# Tuning a minibinder against a bacterial DNA alkylation repair protein

The surface covered by the binder lies near the N-terminus of the target, a bacterial DNA alkylation repair protein. It is mostly helical, with aliphatic and aromatic side chains bordered by charged ones. The binder, a 91-residue minibinder, lays two helices across it. Every structure and outcome described here is computed, and nothing has been measured.

Target sequence: MINNIVSTYAFIKKGQVKDTFKIAEILLYDEHELINKAVGSWIREAGKKDREKLLAFLDQHGKSMPRVTLRMAIEKQDPEQRDYYMKLKP

Starting binder: SEEEEEREEKEEEEFEKIEDIFFEEFDPKAFDEISEYLEKVEKENEENGGGGEEDEEELHQELQMNAKKILYKHIEEMEEELKKVEKKLLQ

The two are predicted to dock like this:
């Protein structure tokens, strides 16, 4: 069962990073907590494959996106990067 | 009692770990389904010649609605499974 989960996460390949951010933009401002967490998780995984696209997405949306989504999306970044984006507010 | 209180805290921690496992399974399945839906819609939009501004607004609203439906379906299924696990833990 765990192997199935790992195999599915490997499905987010470098060629799918663009689709991930498209999906994220569609769902980014949903009010449901689980959707906010899912989007954050997808962005985080895509950022592992393309850090530059992640940072660009956060530069564009970091001020307004749900905080739980942002916190999850930047979880793997340096503490200074995490602090920078979490302090961005409208 | 102290023993009962400690047992309840351990059960809460165990349930939180189970929720994380369910979320990890839900997360990839929902992503795959939404990604396939988006690829289908993009292909259909290209066949229509790229549409005007009115078509793009309707497409955006349709994408949001259907992506939410897919995600809510998976959320509902996950919540039902979590309730079954919670029931077993509390029995």
């Amino acid at each position: 069962m765990i192997n199935n989960i790992v195999s599915t996460y490997a499905f987010i390949k470098k060629g799918q990073v663009k689709d991930t951010f498209k999906i994220a933009e569609i769902l980014l401002y949903d009010e449901h907590e689980l959707i906010n967490k899912a989007v954050g998780s997808w962005i985080r995984e895509a950022g592992k494959k393309d850090r530059e696209k992640l940072l660009a997405f956060l530069d564009q949306h970091g001020k307004s996106m749900p905080r739980v989504t942002l916190r999850m999306a930047i979880e793997k970044q340096d503490p200074e990067q995490r602090d920078y984006y979490m302090k961005l507010k409208p | 009692s102290e023993e009962e209180e400690e047992r309840e805290e351990k059960e809460e921690e165990e349930f939180e770990k189970i929720e994380d496992i369910f979320f990890e399974e839900f997360d990839p399945k929902a992503f795959d389904e939404i990604s396939e839906y988006l690829e289908k819609v993009e292909k259909e939009n290209e066949e229509n010649g790229g549409g005007g501004e009115e078509d793009e607004e309707e497409l955006h609203q349709e994408l949001q609605m259907n992506a939410k439906k897919i995600l809510y379906k998976h959320i509902e299924e996950m919540e039902e499974e979590l309730k079954k696990v919670e029931k077993k833990l509390l029995q």

Each trial changes the best design so far and is compared with it. Substitutions always refer to the binder.

## Trial 1: p.Gln64Trp

This substitution in the second helix is expected to hurt binding. The binder's Gln64 rests against target Ile26 and hydrogen-bonds to its backbone. With tryptophan, the binder cannot be placed reliably. A rigid, bulky ring may be unable to reproduce the bond made by a slender amide.

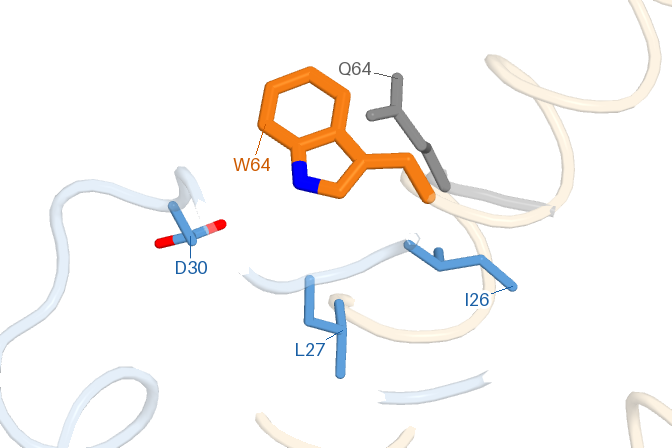
p.Gln64Trp overlaid on the earlier pose near target Ile26, Leu27 and Asp30, with the old side chain gray, the new one orange and target residues blue. Dashes in these pictures mark polar contacts in a single prediction; some don't hold up in repeat predictions, and the text doesn't count them.

## Trial 2: p.Ala30Tyr

Tyrosine at position 30, in the first helix, is expected to hurt. The original alanine only grazes target Trp42, and the variant has no dependable predicted arrangement. A light contact need not mean spare room, and the ring may simply be too large.

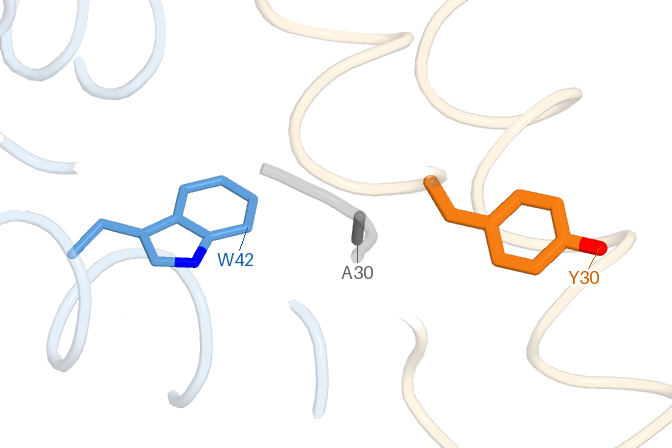
p.Ala30Tyr overlaid on the earlier pose beside target Trp42.

## Trial 3: p.Glu25Val

The expectation is that this change hurts. Glu25, in the binder's first helix, makes no lasting contact with the target, yet the valine variant's placement is uncertain. Contacts do not explain this, although valine's poorer fit in helices could contribute.

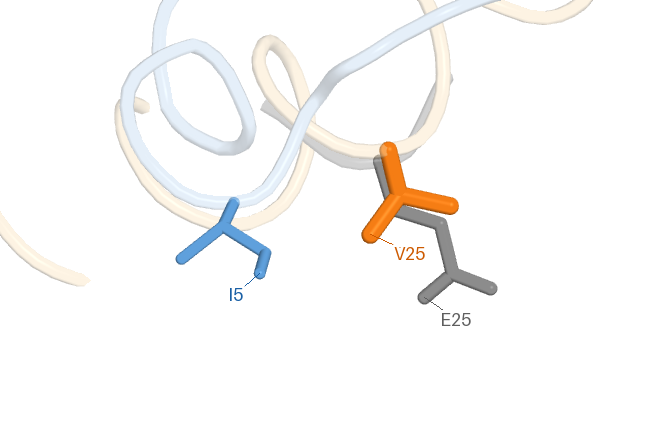
p.Glu25Val with target Ile5.

## Trial 4: p.Phe23Asp and p.Glu46Lys

Together, these first-helix substitutions are expected to hurt. The binder's Phe23 lies against target Lys37, Ala38 and Ser41, while its Glu46 has no consistent partner. The variant yields no trustworthy complex. Losing the ring is a plausible cause, but this trial cannot separate it from the charge reversal.

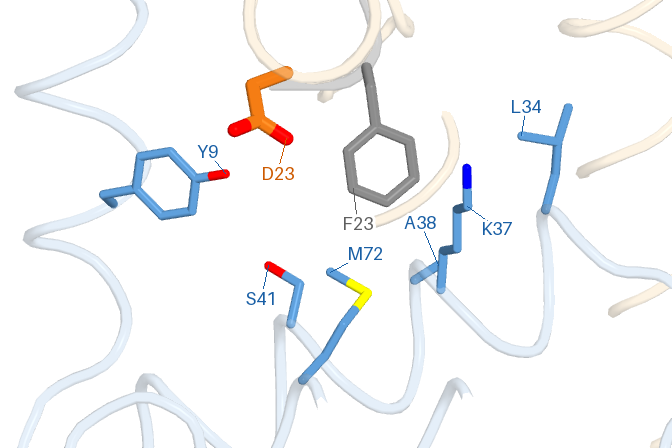
p.Phe23Asp overlaid on the earlier pose near target Tyr9, Leu34, Lys37, Ala38 and Ser41.

## Trial 5: p.Leu63Met and p.Ile75Asn

This second-helix pair is expected to hurt. The binder's Leu63 touches target Ile26, and its Ile75 sits against target His32, Leu34 and Ile35. After the changes, the binding mode is unresolved. Polar asparagine seems ill suited to that largely nonpolar patch, though neither substitution is tested alone.

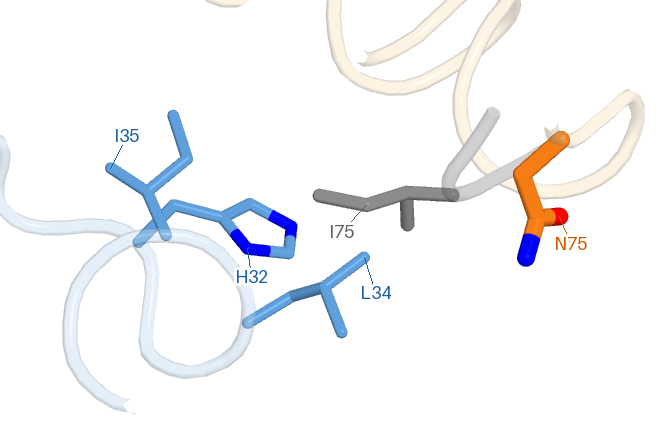
p.Ile75Asn with target His32, Leu34 and Ile35.

## Trial 6: p.Pro28Gln

Glutamine at position 28 is expected to help. The proline contacts target Tyr9, whereas glutamine leans on target Phe11. Elsewhere, the binder's Phe23 exchanges target Ser41 for Leu34, and its His60 reaches target Ile26. Proline lacks a backbone NH for helical hydrogen bonding, so replacing it may let the first helix settle more comfortably. This variant becomes the best design so far.

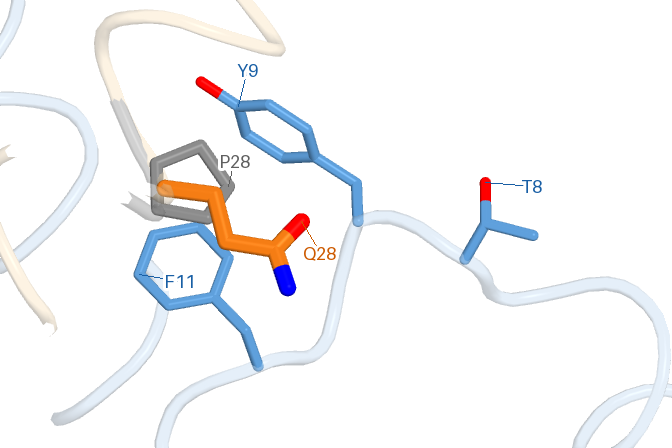
p.Pro28Gln with target Thr8, Tyr9 and Phe11.

## Trial 7: p.Glu42Ile

This first-helix change is expected to hurt. The binder's Glu42 forms a salt bridge with target Lys22, while lying near the like-charged Asp19. Isoleucine removes both interactions and meets target Ile12 and Lys13 as the binder shifts. The binder's Gln28 and Phe31 leave target Phe11, and its Asp27 loses a backbone hydrogen bond to target Trp42. The salt bridge may help hold the helix in register, outweighing the nearby repulsion.

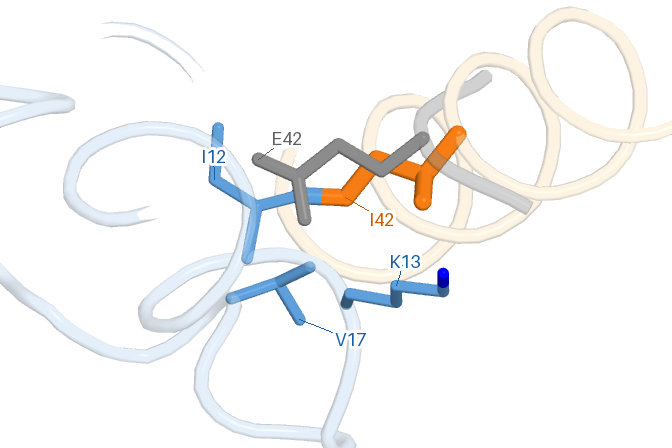
p.Glu42Ile with target Ile12, Lys13 and Val17, the old binder overlaid on the new pose.

## Trial 8: p.Glu79Arg

Reversing this second-helix charge is expected to hurt. Glutamate brushes target Leu34, and arginine brushes both Leu34 and His32 without gaining a firm hold. Farther away, the binder's Gln28 loses target Phe11, while its Glu39 moves clear of an unfavorable pairing with target Asp19. The local contacts offer little explanation for the result.

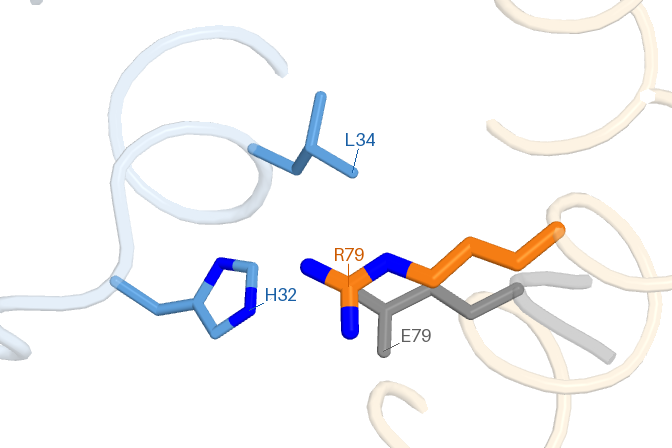
p.Glu79Arg with target His32 and Leu34.

## Trial 9: p.Phe23Asp

Made alone, this substitution is expected to hurt greatly. Phenylalanine now covers target Leu34 and Lys37, but aspartate only skims Leu34. The binder's Ala30 gains contact with target Trp42, yet its Asp27 loses a hydrogen bond to that residue and its Ile34 pulls away from it. The binder's Phe31 also leaves target Ile12. A short, charged side chain apparently cannot replace the ring's nonpolar surface, even with a lysine nearby.

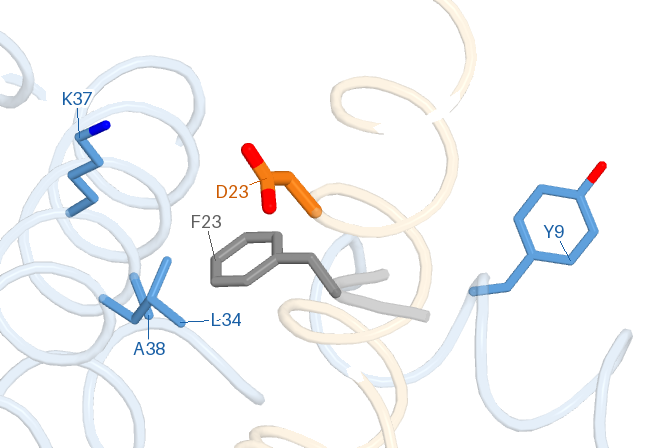
p.Phe23Asp with target Tyr9, Leu34, Lys37 and Ala38.

## Trial 10: p.Ala30Leu

Leucine here is expected to hurt by a large margin. Where alanine lightly touches target Trp42, leucine leaves the binder without a credible placement. Since an aromatic and an aliphatic replacement both fare worse, size is the likely problem.

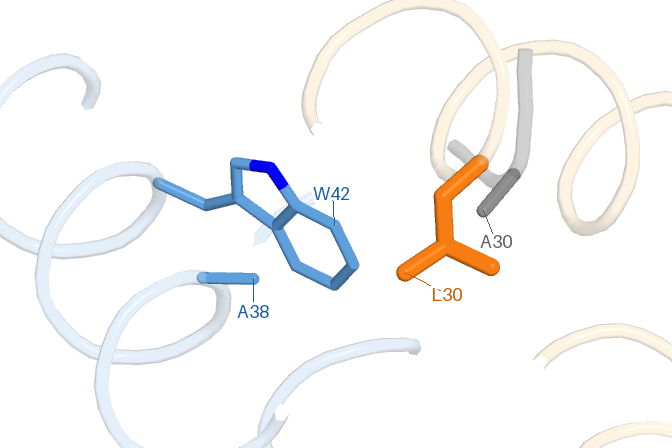
p.Ala30Leu with target Ala38 and Trp42.

## Trial 11: p.Phe23Met

Methionine is expected to hurt, though less than aspartate alone. It keeps phenylalanine's contact with target Leu34 but gives up Lys37. Again the binder's Ala30 closes on target Trp42 while its Asp27 loses a hydrogen bond there. Hydrophobicity seems to supply part of what position 23 needs, with the broad ring supplying the rest.

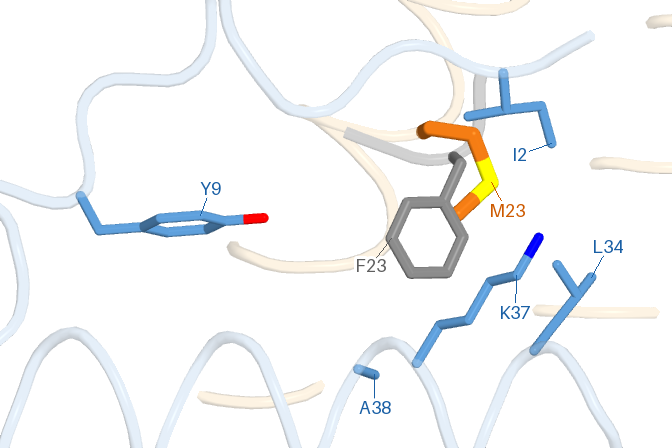
p.Phe23Met with target Ile2, Tyr9, Leu34, Lys37 and Ala38.

## Trial 12: p.Ala67Phe

Enlarging this second-helix residue is expected to help. Alanine reaches only target Leu27, while phenylalanine spans target Ile23, Ile26 and Leu27. The ring probably fills space over this aliphatic patch, burying surface that a methyl group leaves uncovered. Unlike position 30, this alanine appears to have room around it. Phe67 joins Gln28 in the best design so far.

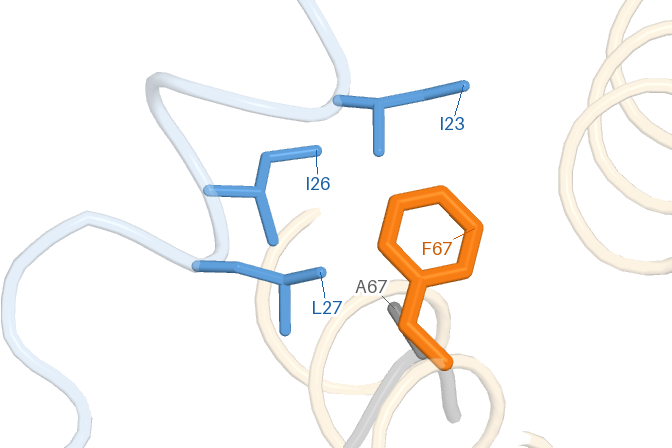
p.Ala67Phe with target Ile23, Ile26 and Leu27.

## Trial 13: p.Glu16Asp and p.Phe31Leu

These first-helix changes are jointly expected to hurt. Neither acid at position 16 engages the target consistently. At position 31, leucine retains phenylalanine's contacts with target Phe11, Ile12 and Trp42 but falls short of Thr20. A less completely filled pocket could explain the outcome, but so could aspartate's weaker preference for helices.

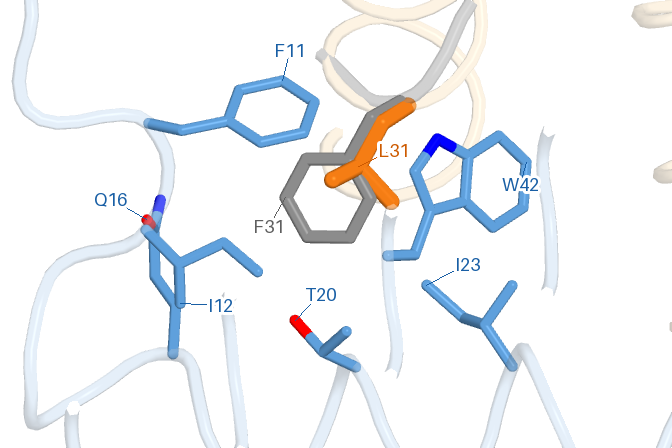
p.Phe31Leu with target Phe11, Ile12, Gln16, Thr20, Ile23 and Trp42.

## Trial 14: p.Ile21Tyr

This substitution is expected to make little difference. Neither isoleucine nor tyrosine at this first-helix position maintains contact with the target, so the ring presumably has nothing to bury. Ile21 stays.

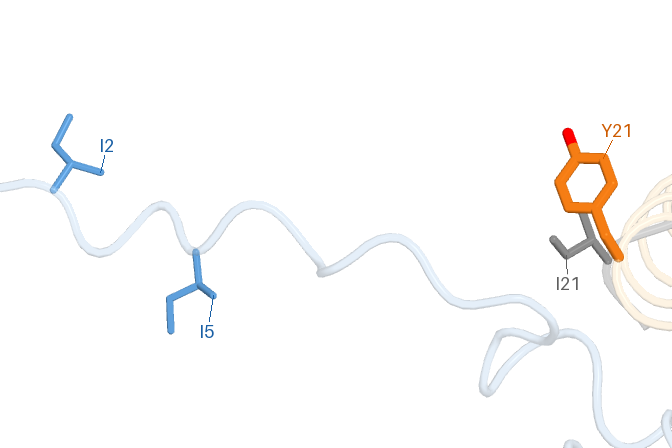
p.Ile21Tyr with target Ile2 and Ile5.

## Trial 15: p.Glu24Tyr

Predicted binding is essentially unchanged. Glutamate, in the first helix, glances off target Ile5 and Tyr9, whereas tyrosine settles against target Val6 and Tyr9. Closer contact does not guarantee a gain, perhaps because this edge of the site stays exposed to water. Glu24 is retained.

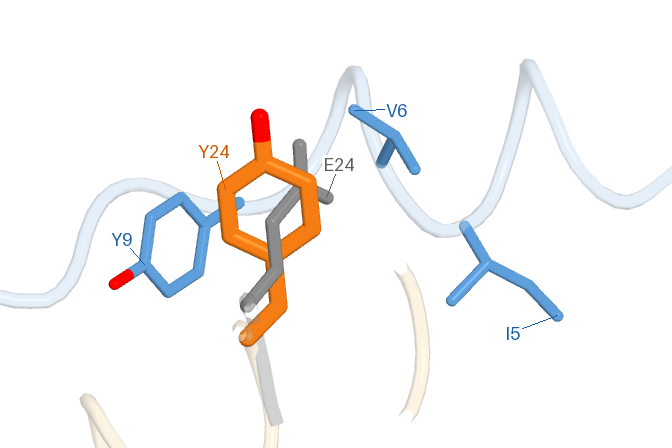
p.Glu24Tyr with target Ile5, Val6 and Tyr9.

## Trial 16: p.Phe26Tyr

Adding a hydroxyl to this first-helix ring is expected to hurt. Phenylalanine rests on target Ala38, but tyrosine finds no stable partner. The binder's Asp27 and Leu71 move against Ala38, and Asp27 trades its backbone hydrogen bond to target Trp42 for packing. The binder's His60 and Leu71 also lose target Ile26 and Leu27, respectively. The hydroxyl may be hard to accommodate in this nonpolar spot.

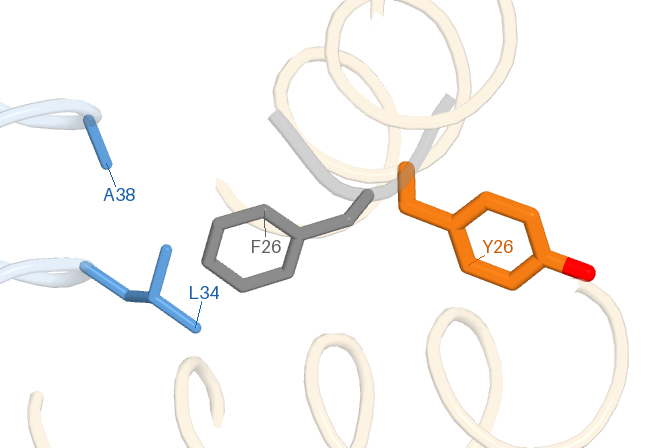
p.Phe26Tyr with target Leu34 and Ala38.

## Trial 17: p.Asp27Leu and p.Leu71Met

This combination, with a change in each helix, is expected to help. The binder's Asp27 hydrogen-bonds to target Ser41 and Trp42. Leucine gives up those side-chain bonds, keeps the backbone bond to Trp42, and nestles against target Ala38, Ser41 and Trp42. Methionine at position 71 preserves the old contacts with target Leu27, Ile35 and Trp42, while the binder's Ala30 draws closer to Trp42.

Burying leucine costs less than stripping water from a carboxylate, which may outweigh the lost bonds. Flexible methionine might also fit better, and neither change can be credited alone. Both are carried forward.

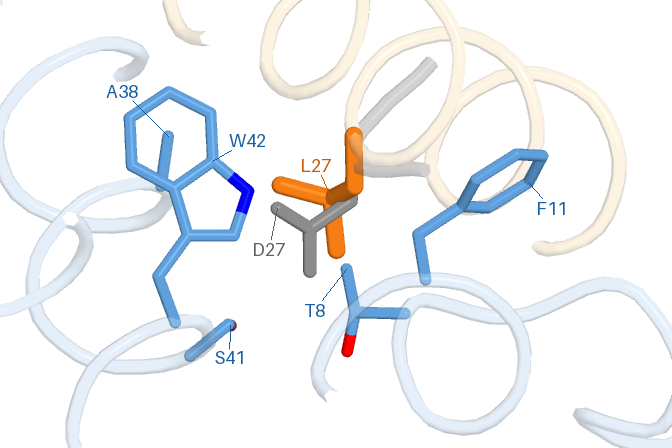
p.Asp27Leu with target Thr8, Phe11, Ala38, Ser41 and Trp42.

## The resulting design

The best design overall carries p.Asp27Leu, p.Pro28Gln, p.Ala67Phe and p.Leu71Met. It is expected to bind far better than the starting design, and its interface is modelled with confidence.

Final binder: SEEEEEREEKEEEEFEKIEDIFFEEFLQKAFDEISEYLEKVEKENEENGGGGEEDEEELHQELQMNFKKIMYKHIEEMEEELKKVEKKLLQ

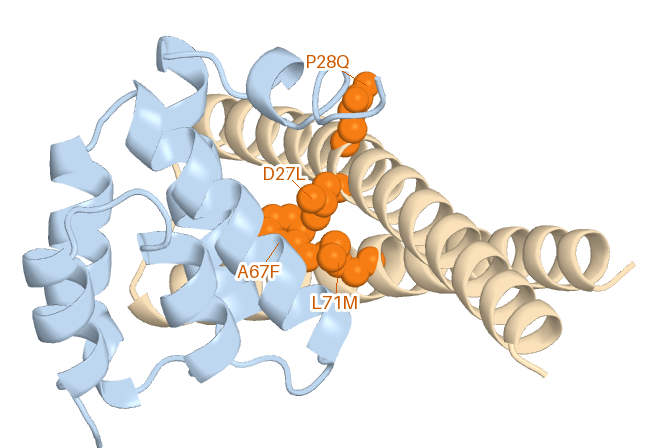
The final complex, with the target pale blue, the binder pale orange and side chains that differ from the start as orange spheres.

## What this target wants from a binder

The predictions favor close nonpolar coverage of target Trp42 and its surroundings. The binder's Leu27 and Met71, favored as a pair, both meet this tryptophan, as do its Phe31 and small Ala30. Phenylalanine is preferred at binder position 23, against target Leu34 and Lys37, and at 26, against target Ala38. A large hydrophobic side chain suits binder position 67, over target Ile23, Ile26 and Leu27, and glutamine is preferred to proline at 28, beside target Phe11. Keeping the binder's Phe31 and Ile75 looks prudent, although each is changed only alongside another residue.

Among polar contacts, the predictions favor retaining the binder's Glu42 opposite target Lys22 and its Gln64 against the backbone of target Ile26. The salt bridge from binder Lys68 to target Asp30 persists but is untested.

They weigh against bulk at binder positions 30 and 64, aspartate or methionine at 23, a ring hydroxyl at 26, valine at 25 and arginine at 79. Tyrosine at 21 or 24 brings no predicted benefit. Extra size appears to pay where there is an unfilled nonpolar patch to cover.